Client: The target is diphthamide biosynthesis protein 3, possibly a single domain of it.
Target sequence: MSYDDVEIEDMEWNEELQAYTYPCPCGDLFQITKDDLKLGEEIARCPSCSLYITVIYNIEDFSDHNRNNKPLQPSNPQSLTVA
Starting antibody, VH then VL, each numbered straight along its own chain: VH: QVQLQQPGAELVKPGASVKLSCKASGYTSTDHYLHWVKQRPGRGLEWIGRIYPGIGITKYNEKFKSKATLTVDKPSSTAYMQLSSLTSEDSAVYYCARLNGGPHGDGSYWGQGTTVTVSS VL: QAVVTQESALTTSPGETVTLTCRSSTGAVTEDNMANWVQEKPDHLFTGLIGGTSYRSPGVPARFSGSLIGNKAALTITGAQTEDEAIYFCALLTKSGLVFGGGTKLTVL

In silico complex, binder last:
């Protein structure tokens, strides 16, 4: 079941997992890797239950033209929340 | 031992606002969702919304979006719910609750509730 | 909007097994609905019993169990006791958040 639609700036970067995370009501974390975001994946899944969230982000923030390995904020966070 | 501590009563005037507190102890409050629930006689329980104190993310019942605001003070492990523009319909008992489930959850716990009376 | 329905009242006797149910208007109750059960005793004493369909909270007596039966969440009390006389609420997780049922008044005679 889809739990929520989540803006990526509301997620936390986890260095050990190499993934953005968001708290699941089951007590685990929804996860989506940076590599999956680069491929246009939008679904962050919980490893412990069947819940998932839809991640709202600008795929261009994860293109090959962006060489920063740190978690990205959208290039214009206000435009993402308005759009 | 998990405890969610709420004041017992609030007496407030119509049109005013009130800020209800919920102090968590016996667990790491930043690691668990906290829910707020309204109870009126004969009307059962209504879910108001929830907050994850660790990062402050919220979700509200659509019915309560313009009525309730959920916040936290992480250093004191205290969550707050502000109710605005009070009317007689807001007279109720309000609970905070940790409603955990699943293999990583540590159980469900309820505060004792705060009775809000809106009186002219 | 999901409507969550419970039996209005049930009567049992000490030592009997009783099952309370929790139904959703939008379809079958599944593990994704993370059914939560809470007991209310006078005056406004709430005790969390079950979360995530079947996970018992610490300190809750083993006679309380949670499950899915057919298309409903279920709370089963195996060997009911007189102190189990209470109102029992379920809550189901939906896309819009949590929805509480109307509560079941359990009488133990």
């Amino acid at each position: 079941m889809s739990y929520d639609d989540v803006e990526i700036e509301d997620m936390e970067w986890n260095e050990e997992l190499q993934a953005y995370t968001y708290p699941c009501p089951c007590g685990d974390l929804f996860q989506i890797t940076k590599d999956d975001l680069k491929l246009g994946e939008e679904i962050a899944r919980c490893p412990s239950c069947s819940l998932y969230i839809t991640v709202i982000y600008n795929i261009e923030d994860f293109s090959d033209h962006n060489r920063n390995n740190k978690p990205l904020q959208p290039s214009n966070p206000q435009s993402l929340t308005v759009a | 031992q998990v405890q969610l501590q709420q004041p017992g009563a609030e007496l407030v005037k119509p049109g005013a606002s009130v800020k209800l507190s919920c102090k968590a102890s016996g667990y790491t409050s930043t690691d668990h969702y906290l829910h707020w629930v309204k109870q009126r006689p004969g009307r059962g329980l209504e879910w108001i919304g929830r907050i994850y104190p660790g990062i402050g993310i919220t979700k509200y019942n659509e019915k309560f979006k313009s009525k309730a605001t959920l916040t936290v003070d992480k250093p004191s492990s205290t969550a707050y719910m502000q109710l605005s523009s009070l009317t007689s319909e807001d007279s109720a008992v309000y609970y905070c609750a940790r409603l955990n489930g699943g293999p990583h959850g540590d159980g469900s716990y309820w505060g004792q509730g705060t009775t809000v009376t809106v009186s002219s | 909007q999901a409507v969550v329905t419970q039996e209005s009242a049930l009567t049992t006797s000490p030592g009997e097994t009783v099952t309370l149910t929790c139904r959703s208007s939008t379809g079958a109750v599944t593990e994704d609905n993370m059914a939560n059960w809470v007991q209310e005793k006078p005056d406004h004493l709430f005790t969390g019993l079950i979360g995530g369909t079947s996970y018992r909270s610490p300190g809750v007596p083993a006679r309380f169990s949670g499950s899915l039966i057919g298309n409903k969440a279920a709370l089963t009390i195996t060997g009911a006791q007189t102190e189990d006389e209470a109102i029992y609420f379920c809550a189901l997780l939906t896309k819009s958040g949590l929805v509480f049922g109307g509560g079941t008044k359990l009488t133990v005679l």

Consultant: Structures and binding effects alike are computed from models of the complex; none of them is measured.

Client: The first trial is a single mutation in CDR-H2, VH Ile57→Val, which trims a greasy side chain slightly. Should it be avoided?

Consultant: No, it is predicted to boost binding, so Val57 joins the working design. In the starting model, VH Ile57 packs against Tyr22 and Pro23 of the target. Val57 keeps Tyr22 but trades Pro23 for target Asp10. Elsewhere, the backbone of VH Gly105 gains a hydrogen bond with the backbone of target Cys26. A plausible reading is that the smaller side chain still covers Tyr22 while letting the surfaces settle together better.

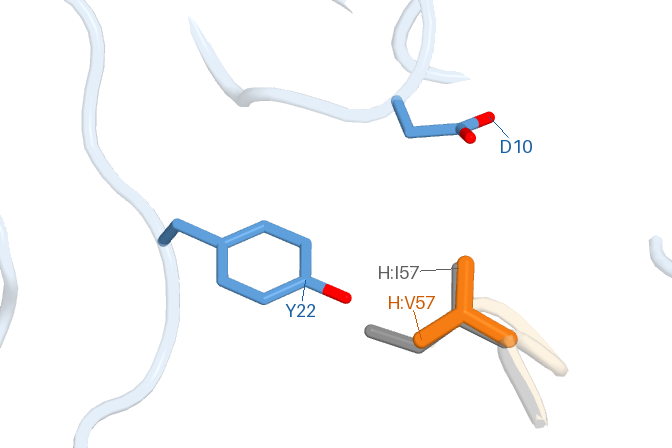
VH Ile57→Val in close-up, with the old side chain in gray, the new one in orange and target residues Asp10 and Tyr22 in blue. The close-ups each come from a single predicted structure, whose polar contacts are dashed; the text counts only contacts that most of the models share.

Client: Next, also in CDR-H2, is VH Tyr52→Trp, one aromatic ring system for a larger one. Summarise the binding consequence for this target.

Consultant: Reduced binding, by prediction, so Tyr52 stays. Tyr52 packs on target Pro23. Trp52 covers more, touching Glu12, Tyr22 and Pro23, but the whole pose shifts to accommodate it. The extra bulk probably costs more than the added contact returns.

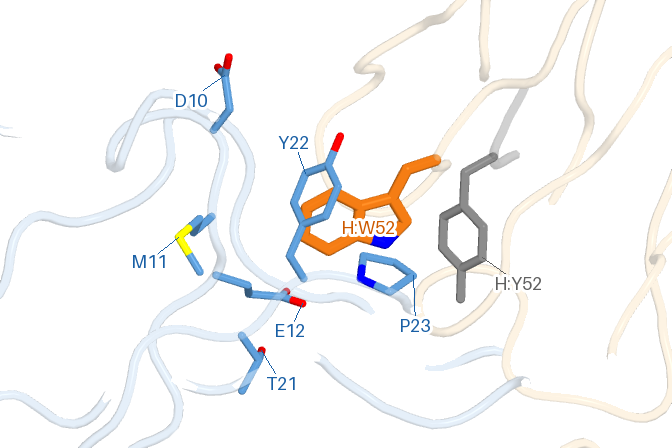
VH Tyr52→Trp in close-up, with target residues including Glu12, Tyr22 and Pro23.

Client: Now CDR-H3, with VH Pro103→Lys: a rigid, neutral residue gives way to a long, positively charged one. Is that bad news for binding?

Consultant: No, good news: binding is predicted to rise, and Lys103 enters the working design. The local contacts don't explain why, since both Pro103 and Lys103 only graze target Cys26. Farther off, VH Lys59 gains a hydrogen bond to the backbone of target Tyr3, while the Gly105 backbone bond to Cys26 disappears. The target has many acidic residues, so an added positive charge may help at a distance, but that is only an inference.

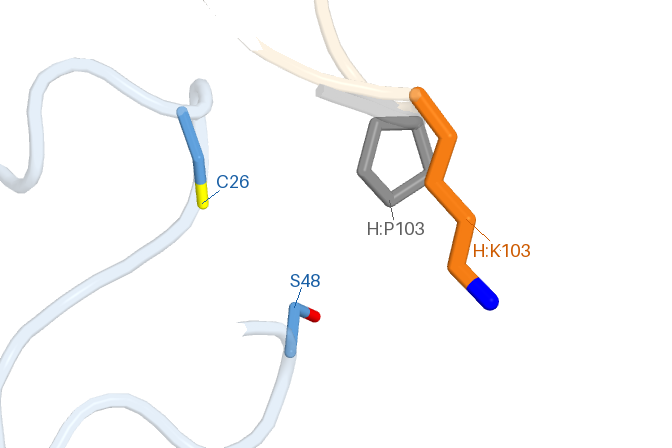
VH Pro103→Lys in close-up, with target residues Cys26 and Ser48.

Client: In CDR-H1, VH Tyr33→Phe removes a hydroxyl and keeps the ring. Does it make the binder bind the target better?

Consultant: No, it is predicted to bind worse, and Tyr33 is kept. Tyr33 packs on target residues Tyr3, Pro23 and Pro25, and its side chain hydrogen-bonds to the backbone of Pro23. Phe33 still packs on Pro23 and Pro25 and adds Cys24, but it loses Tyr3 and cannot make that hydrogen bond. VL Leu93 picks up packing on Pro25, which doesn't seem to make up the difference. The missing polar group is the likeliest cause.

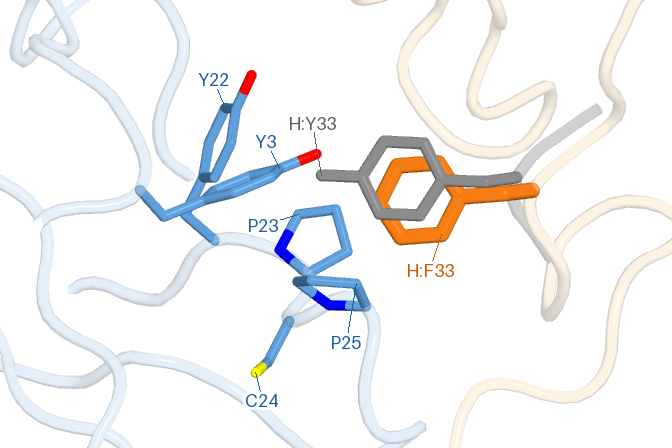
VH Tyr33→Phe in close-up, with target residues including Tyr3, Pro23, Cys24 and Pro25.

Client: The following trial pairs two mutations: VH Gly56→Glu in CDR-H2 and VL Asp32→Glu in CDR-L1. Report the expected binding outcome relative to the working design.

Consultant: Likely impaired, so neither is carried forward. At VH position 56, neither Gly nor Glu has a steady contact with the target. VL Asp32 does much more: it hydrogen-bonds to the backbone of target Met1 and to Ser50, and packs on Met1 and Leu51. Glu32 keeps all of that except the bond to Ser50. The longer side chain may simply fit this spot less well, but because the mutations come together, the loss can't be pinned on either one.

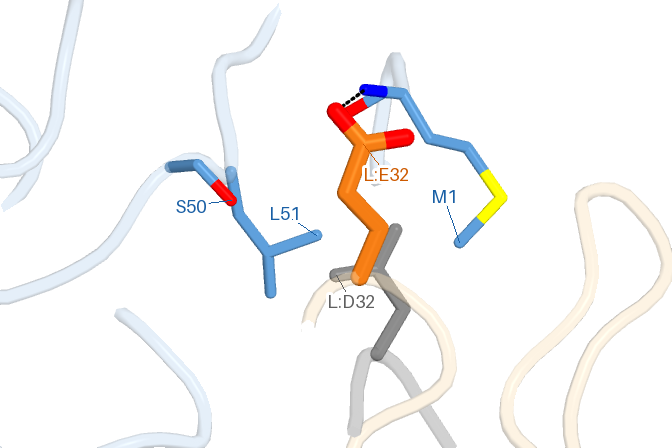
VL Asp32→Glu in close-up, with target residues Met1, Ser50 and Leu51.

Client: Back in CDR-H3, VH His104→Lys swaps an aromatic, weakly basic side chain for a fully charged one. Does it confer improved recognition of the target?

Consultant: No; predicted recognition is about unchanged, so His104 stays for now. His104 packs on target Gly27 and hydrogen-bonds to Ser48. Lys104 gives up Ser48, but packs on both Gly27 and Asp28 and forms a salt bridge with Asp28. It looks like an even trade, one polar contact for another.

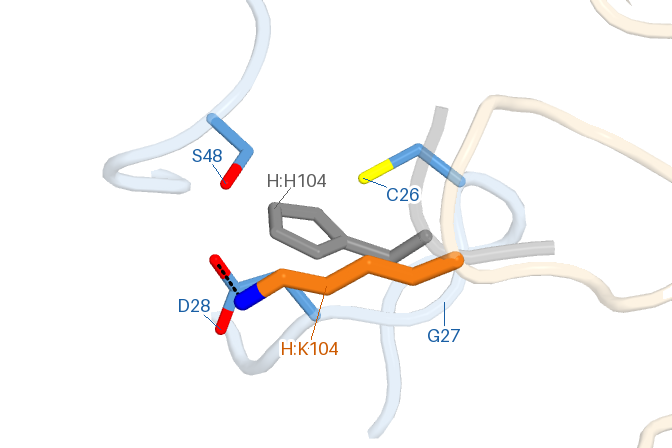
VH His104→Lys in close-up, with target residues Cys26, Gly27, Asp28 and Ser48.

Client: VH His104→Lys returns, this time alongside its neighbour VH Gly105→Thr. Should this pair be avoided?

Consultant: No, the pair is predicted to strengthen binding, and the working design now has Lys104 and Thr105. Lys104 again exchanges the Ser48 bond for a salt bridge with target Asp28, still packing on Gly27. Position 105 goes from grazing Cys26 to lightly touching Pro25, Cys26 and Gly27, and the pose shifts. Lys104 alone is predicted to be neutral, so the gain depends on Thr105 being there. Whether Thr105 would manage it without Lys104 is untested.

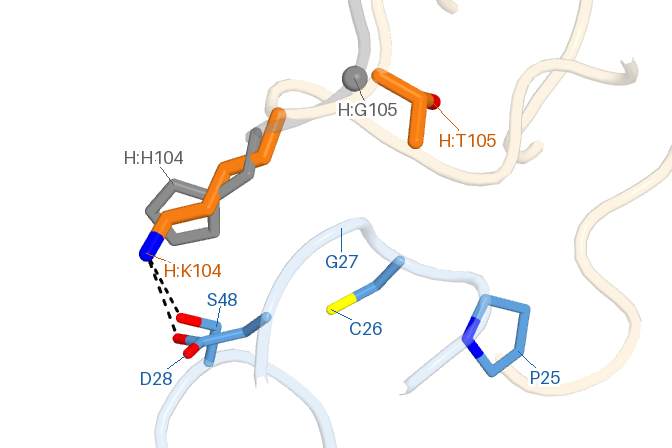
VH His104→Lys and Gly105→Thr in close-up, with target residues Pro25, Cys26, Gly27, Asp28 and Ser48.

Client: Still in CDR-H3, VH Gly101→Tyr puts a large aromatic side chain where there was none. Summarise the binding consequence.

Consultant: Reduced binding, according to the prediction, and Gly101 remains. Gly101 makes only slight contact with target Pro25 and Cys26, whereas Tyr101 packs firmly on Pro25. The price appears on the other chain: VL Met34 loses its packing on Pro25 and Cys26 and moves to Cys49. The new ring probably crowds a space that Met34 was already using well.

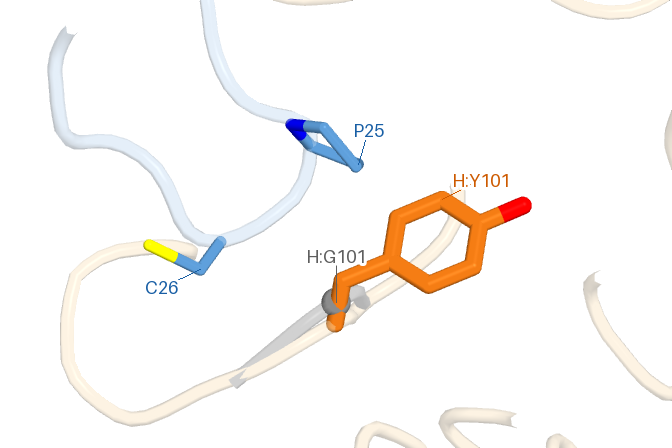
VH Gly101→Tyr in close-up, with target residues Pro25 and Cys26.

Client: CDR-H1 again, with VH Tyr33→Asn: a small polar side chain in place of the aromatic one. Is it bad news for binding?

Consultant: Yes, predicted binding suffers badly, and Tyr33 stays. The packing on target Pro23 and Pro25 goes, along with the hydrogen bond to the Pro23 backbone, and Asn33 merely brushes Tyr3. VH Ile55 also loses its packing on Pro23. Asn is polar but far too small to replace the ring, which likely accounts for the size of the drop.

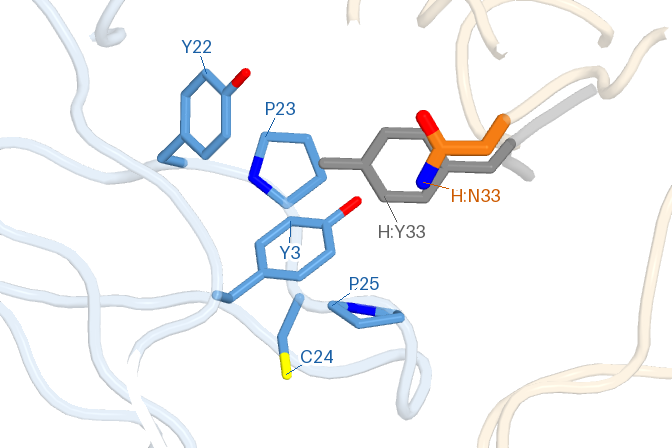
VH Tyr33→Asn in close-up, with target residues including Tyr3, Pro23 and Pro25.

Client: Two CDR-H2 mutations come together next, VH Tyr52→Val and VH Ile55→Val. Does the pair make the binder bind the target better?

Consultant: No, it is predicted to bind far worse, so both originals are retained. Val52 still packs on target Pro23, as Tyr52 does. Ile55 packs on Glu12, Tyr22 and Pro23, but Val55 reaches only Asp10. VH Val57 also loses Tyr22, and VL Leu93 loses Met1. Less greasy and aromatic surface probably leaves this patch poorly covered, though the trial can't say how much each mutation contributes.

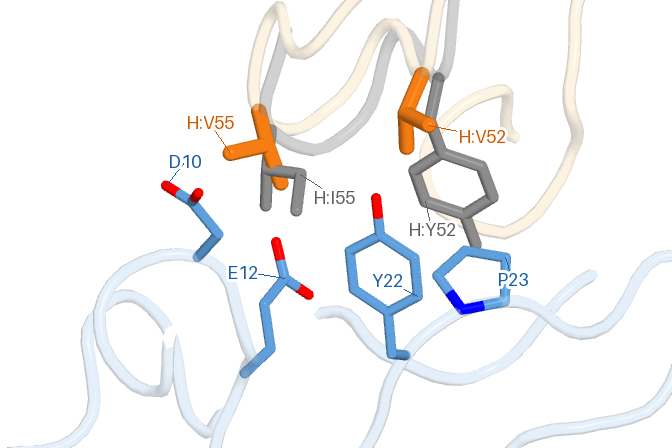
VH Tyr52→Val and Ile55→Val in close-up, with target residues Asp10, Glu12, Tyr22 and Pro23.

Client: VH Tyr33→Phe comes round again, now in a working design that has Lys104 and Thr105. Report its expected outcome relative to that design.

Consultant: Likely comparable, so there is no reason to replace Tyr33. The contact changes match the earlier attempt: Phe33 packs on target Pro23, Cys24 and Pro25, and loses both Tyr3 and the hydrogen bond to the Pro23 backbone. The same loss was predicted to hurt before Lys104 and Thr105 arrived. The hydroxyl's value therefore seems to depend on the surrounding design, and the contacts don't show why.

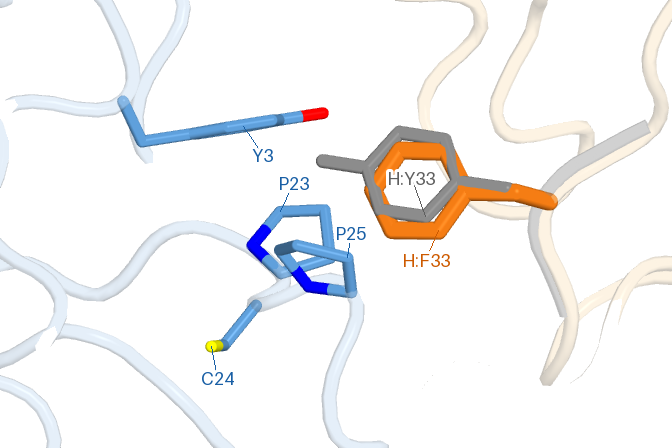
VH Tyr33→Phe in close-up on the later working design, with target residues Tyr3, Pro23, Cys24 and Pro25.

Client: At VH position 52, Tyr52→Glu replaces the ring with a negative charge. Does it confer improved recognition?

Consultant: No, recognition is predicted to worsen sharply, and Tyr52 holds its place. Glu52 still packs on target Pro23, but nearby VH Ile55 loses its own packing there. A charged, non-aromatic side chain is a poor match for a proline, and the acidic residues close by, such as Glu12 and Asp10, would tend to repel it.

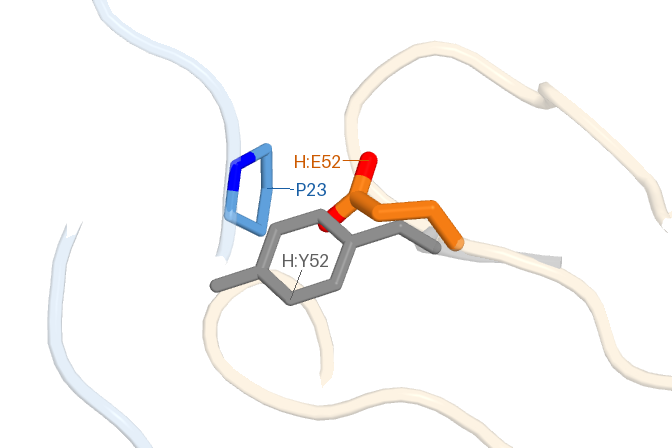
VH Tyr52→Glu in close-up, with target residue Pro23.

Client: The opposite charge at the same position, then: VH Tyr52→Arg. Should it be avoided?

Consultant: Yes, predicted binding drops steeply, and Tyr52 stays. The model doesn't place Arg52 reliably, so its contacts can't be read. What is clear is that Tyr52's aromatic packing on target Pro23 has no dependable substitute. Positive charge alone evidently doesn't rescue this position in the predictions, even with acidic residues nearby.

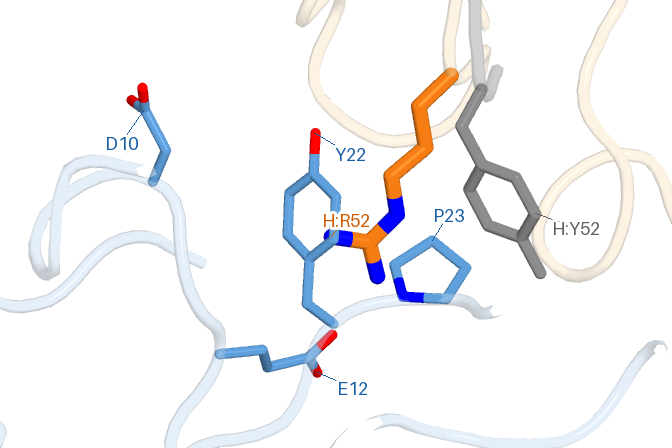
VH Tyr52→Arg in close-up, with target residues Asp10, Glu12, Tyr22 and Pro23.

Client: VH Tyr52→Trp also gets a second look, on the current working design. Summarise the consequence.

Consultant: Reduced binding is predicted once more, and Tyr52 is kept. This time Trp52 packs only on target Pro23, just as Tyr52 does, while VH Ile55 loses its hold on that same proline. Trp retains the aromatic character but is bulkier, and it probably displaces its neighbour.

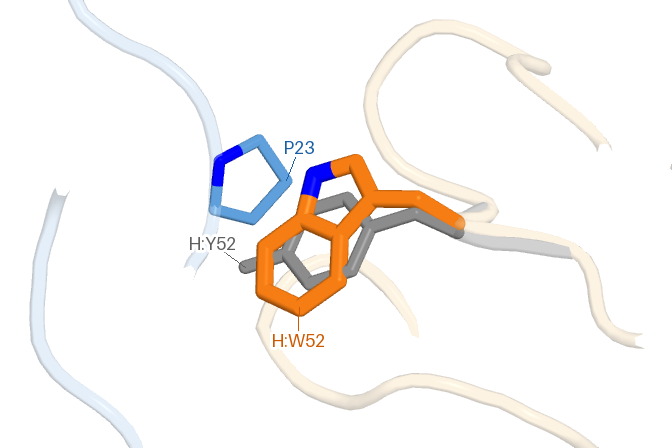
VH Tyr52→Trp in close-up on the later working design, with target residue Pro23.

Client: Over to CDR-L1, where VL Asp32→Trp exchanges a small acid for the largest aromatic side chain. Is it bad news for binding?

Consultant: Yes, binding is predicted to suffer heavily, so Asp32 stays. Trp32 touches plenty of the target: it packs on Met1, Tyr3, Ser50, Leu51 and Tyr52, and hydrogen-bonds to the backbone of Ser50. But the bond to the Met1 backbone is gone, VH Tyr33 loses target Tyr3, and VL Leu93 loses Met1. So large a side chain likely pushes other good contacts aside.

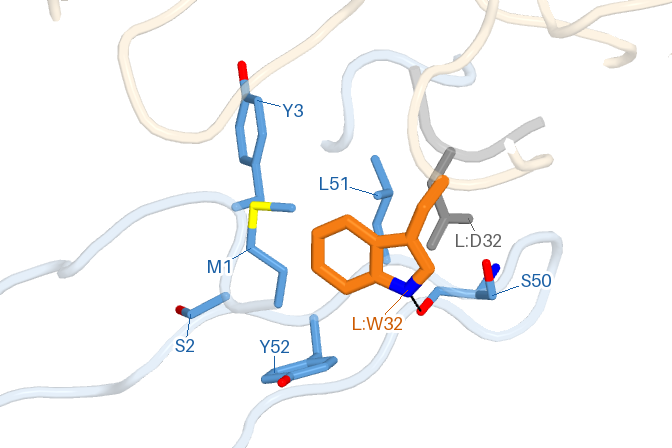
VL Asp32→Trp in close-up, with target residues Met1, Ser2, Tyr3, Ser50, Leu51 and Tyr52.

Client: Which design stands at the end?

Consultant: The one with VH Val57, Lys103, Lys104 and Thr105, predicted to bind far better than the starting antibody.
Final design, VH then VL: VH: QVQLQQPGAELVKPGASVKLSCKASGYTSTDHYLHWVKQRPGRGLEWIGRIYPGIGVTKYNEKFKSKATLTVDKPSSTAYMQLSSLTSEDSAVYYCARLNGGKKTDGSYWGQGTTVTVSS VL: QAVVTQESALTTSPGETVTLTCRSSTGAVTEDNMANWVQEKPDHLFTGLIGGTSYRSPGVPARFSGSLIGNKAALTITGAQTEDEAIYFCALLTKSGLVFGGGTKLTVL

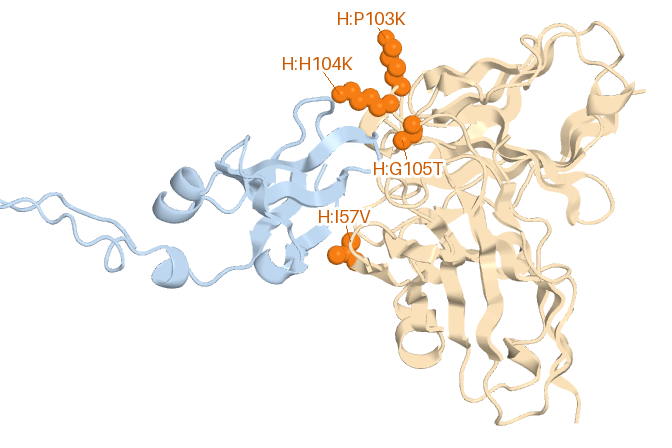
The whole final complex, target in pale blue and binder in pale orange, with the side chains that differ from the start as orange spheres.

Client: So what does this target want from a binder?

Consultant: The predictions favor an aromatic, greasy centre with well-placed charges around it. The centre sits on target Tyr22, Pro23 and Pro25. VH position 52 wants Tyr specifically: Trp is worse on both attempts, Glu and Arg are far worse, and so is Val, though only tested together with a change at 55. VH position 33 needs an aromatic ring. Asn fails there, while Phe is worse in one background and neutral in another, so Tyr is the safer choice. VH position 57 favors Val over Ile. Ile55 is worth keeping for its packing, although no trial tests it alone.

At the edges, VL position 32 favors a short acid that can bond to Met1 and Ser50. Trp is clearly unfavorable, and Glu is doubtful because it was tried only with another mutation. In CDR-H3, Lys104 can pair with target Asp28, but its predicted benefit appears only with Thr105. Lys103 helps for reasons the contacts leave open.

What to avoid is bulk that displaces neighbours, as with Tyr at VH 101, and charge in place of the ring at VH 52. A new contact is worth having only if the established ones survive it.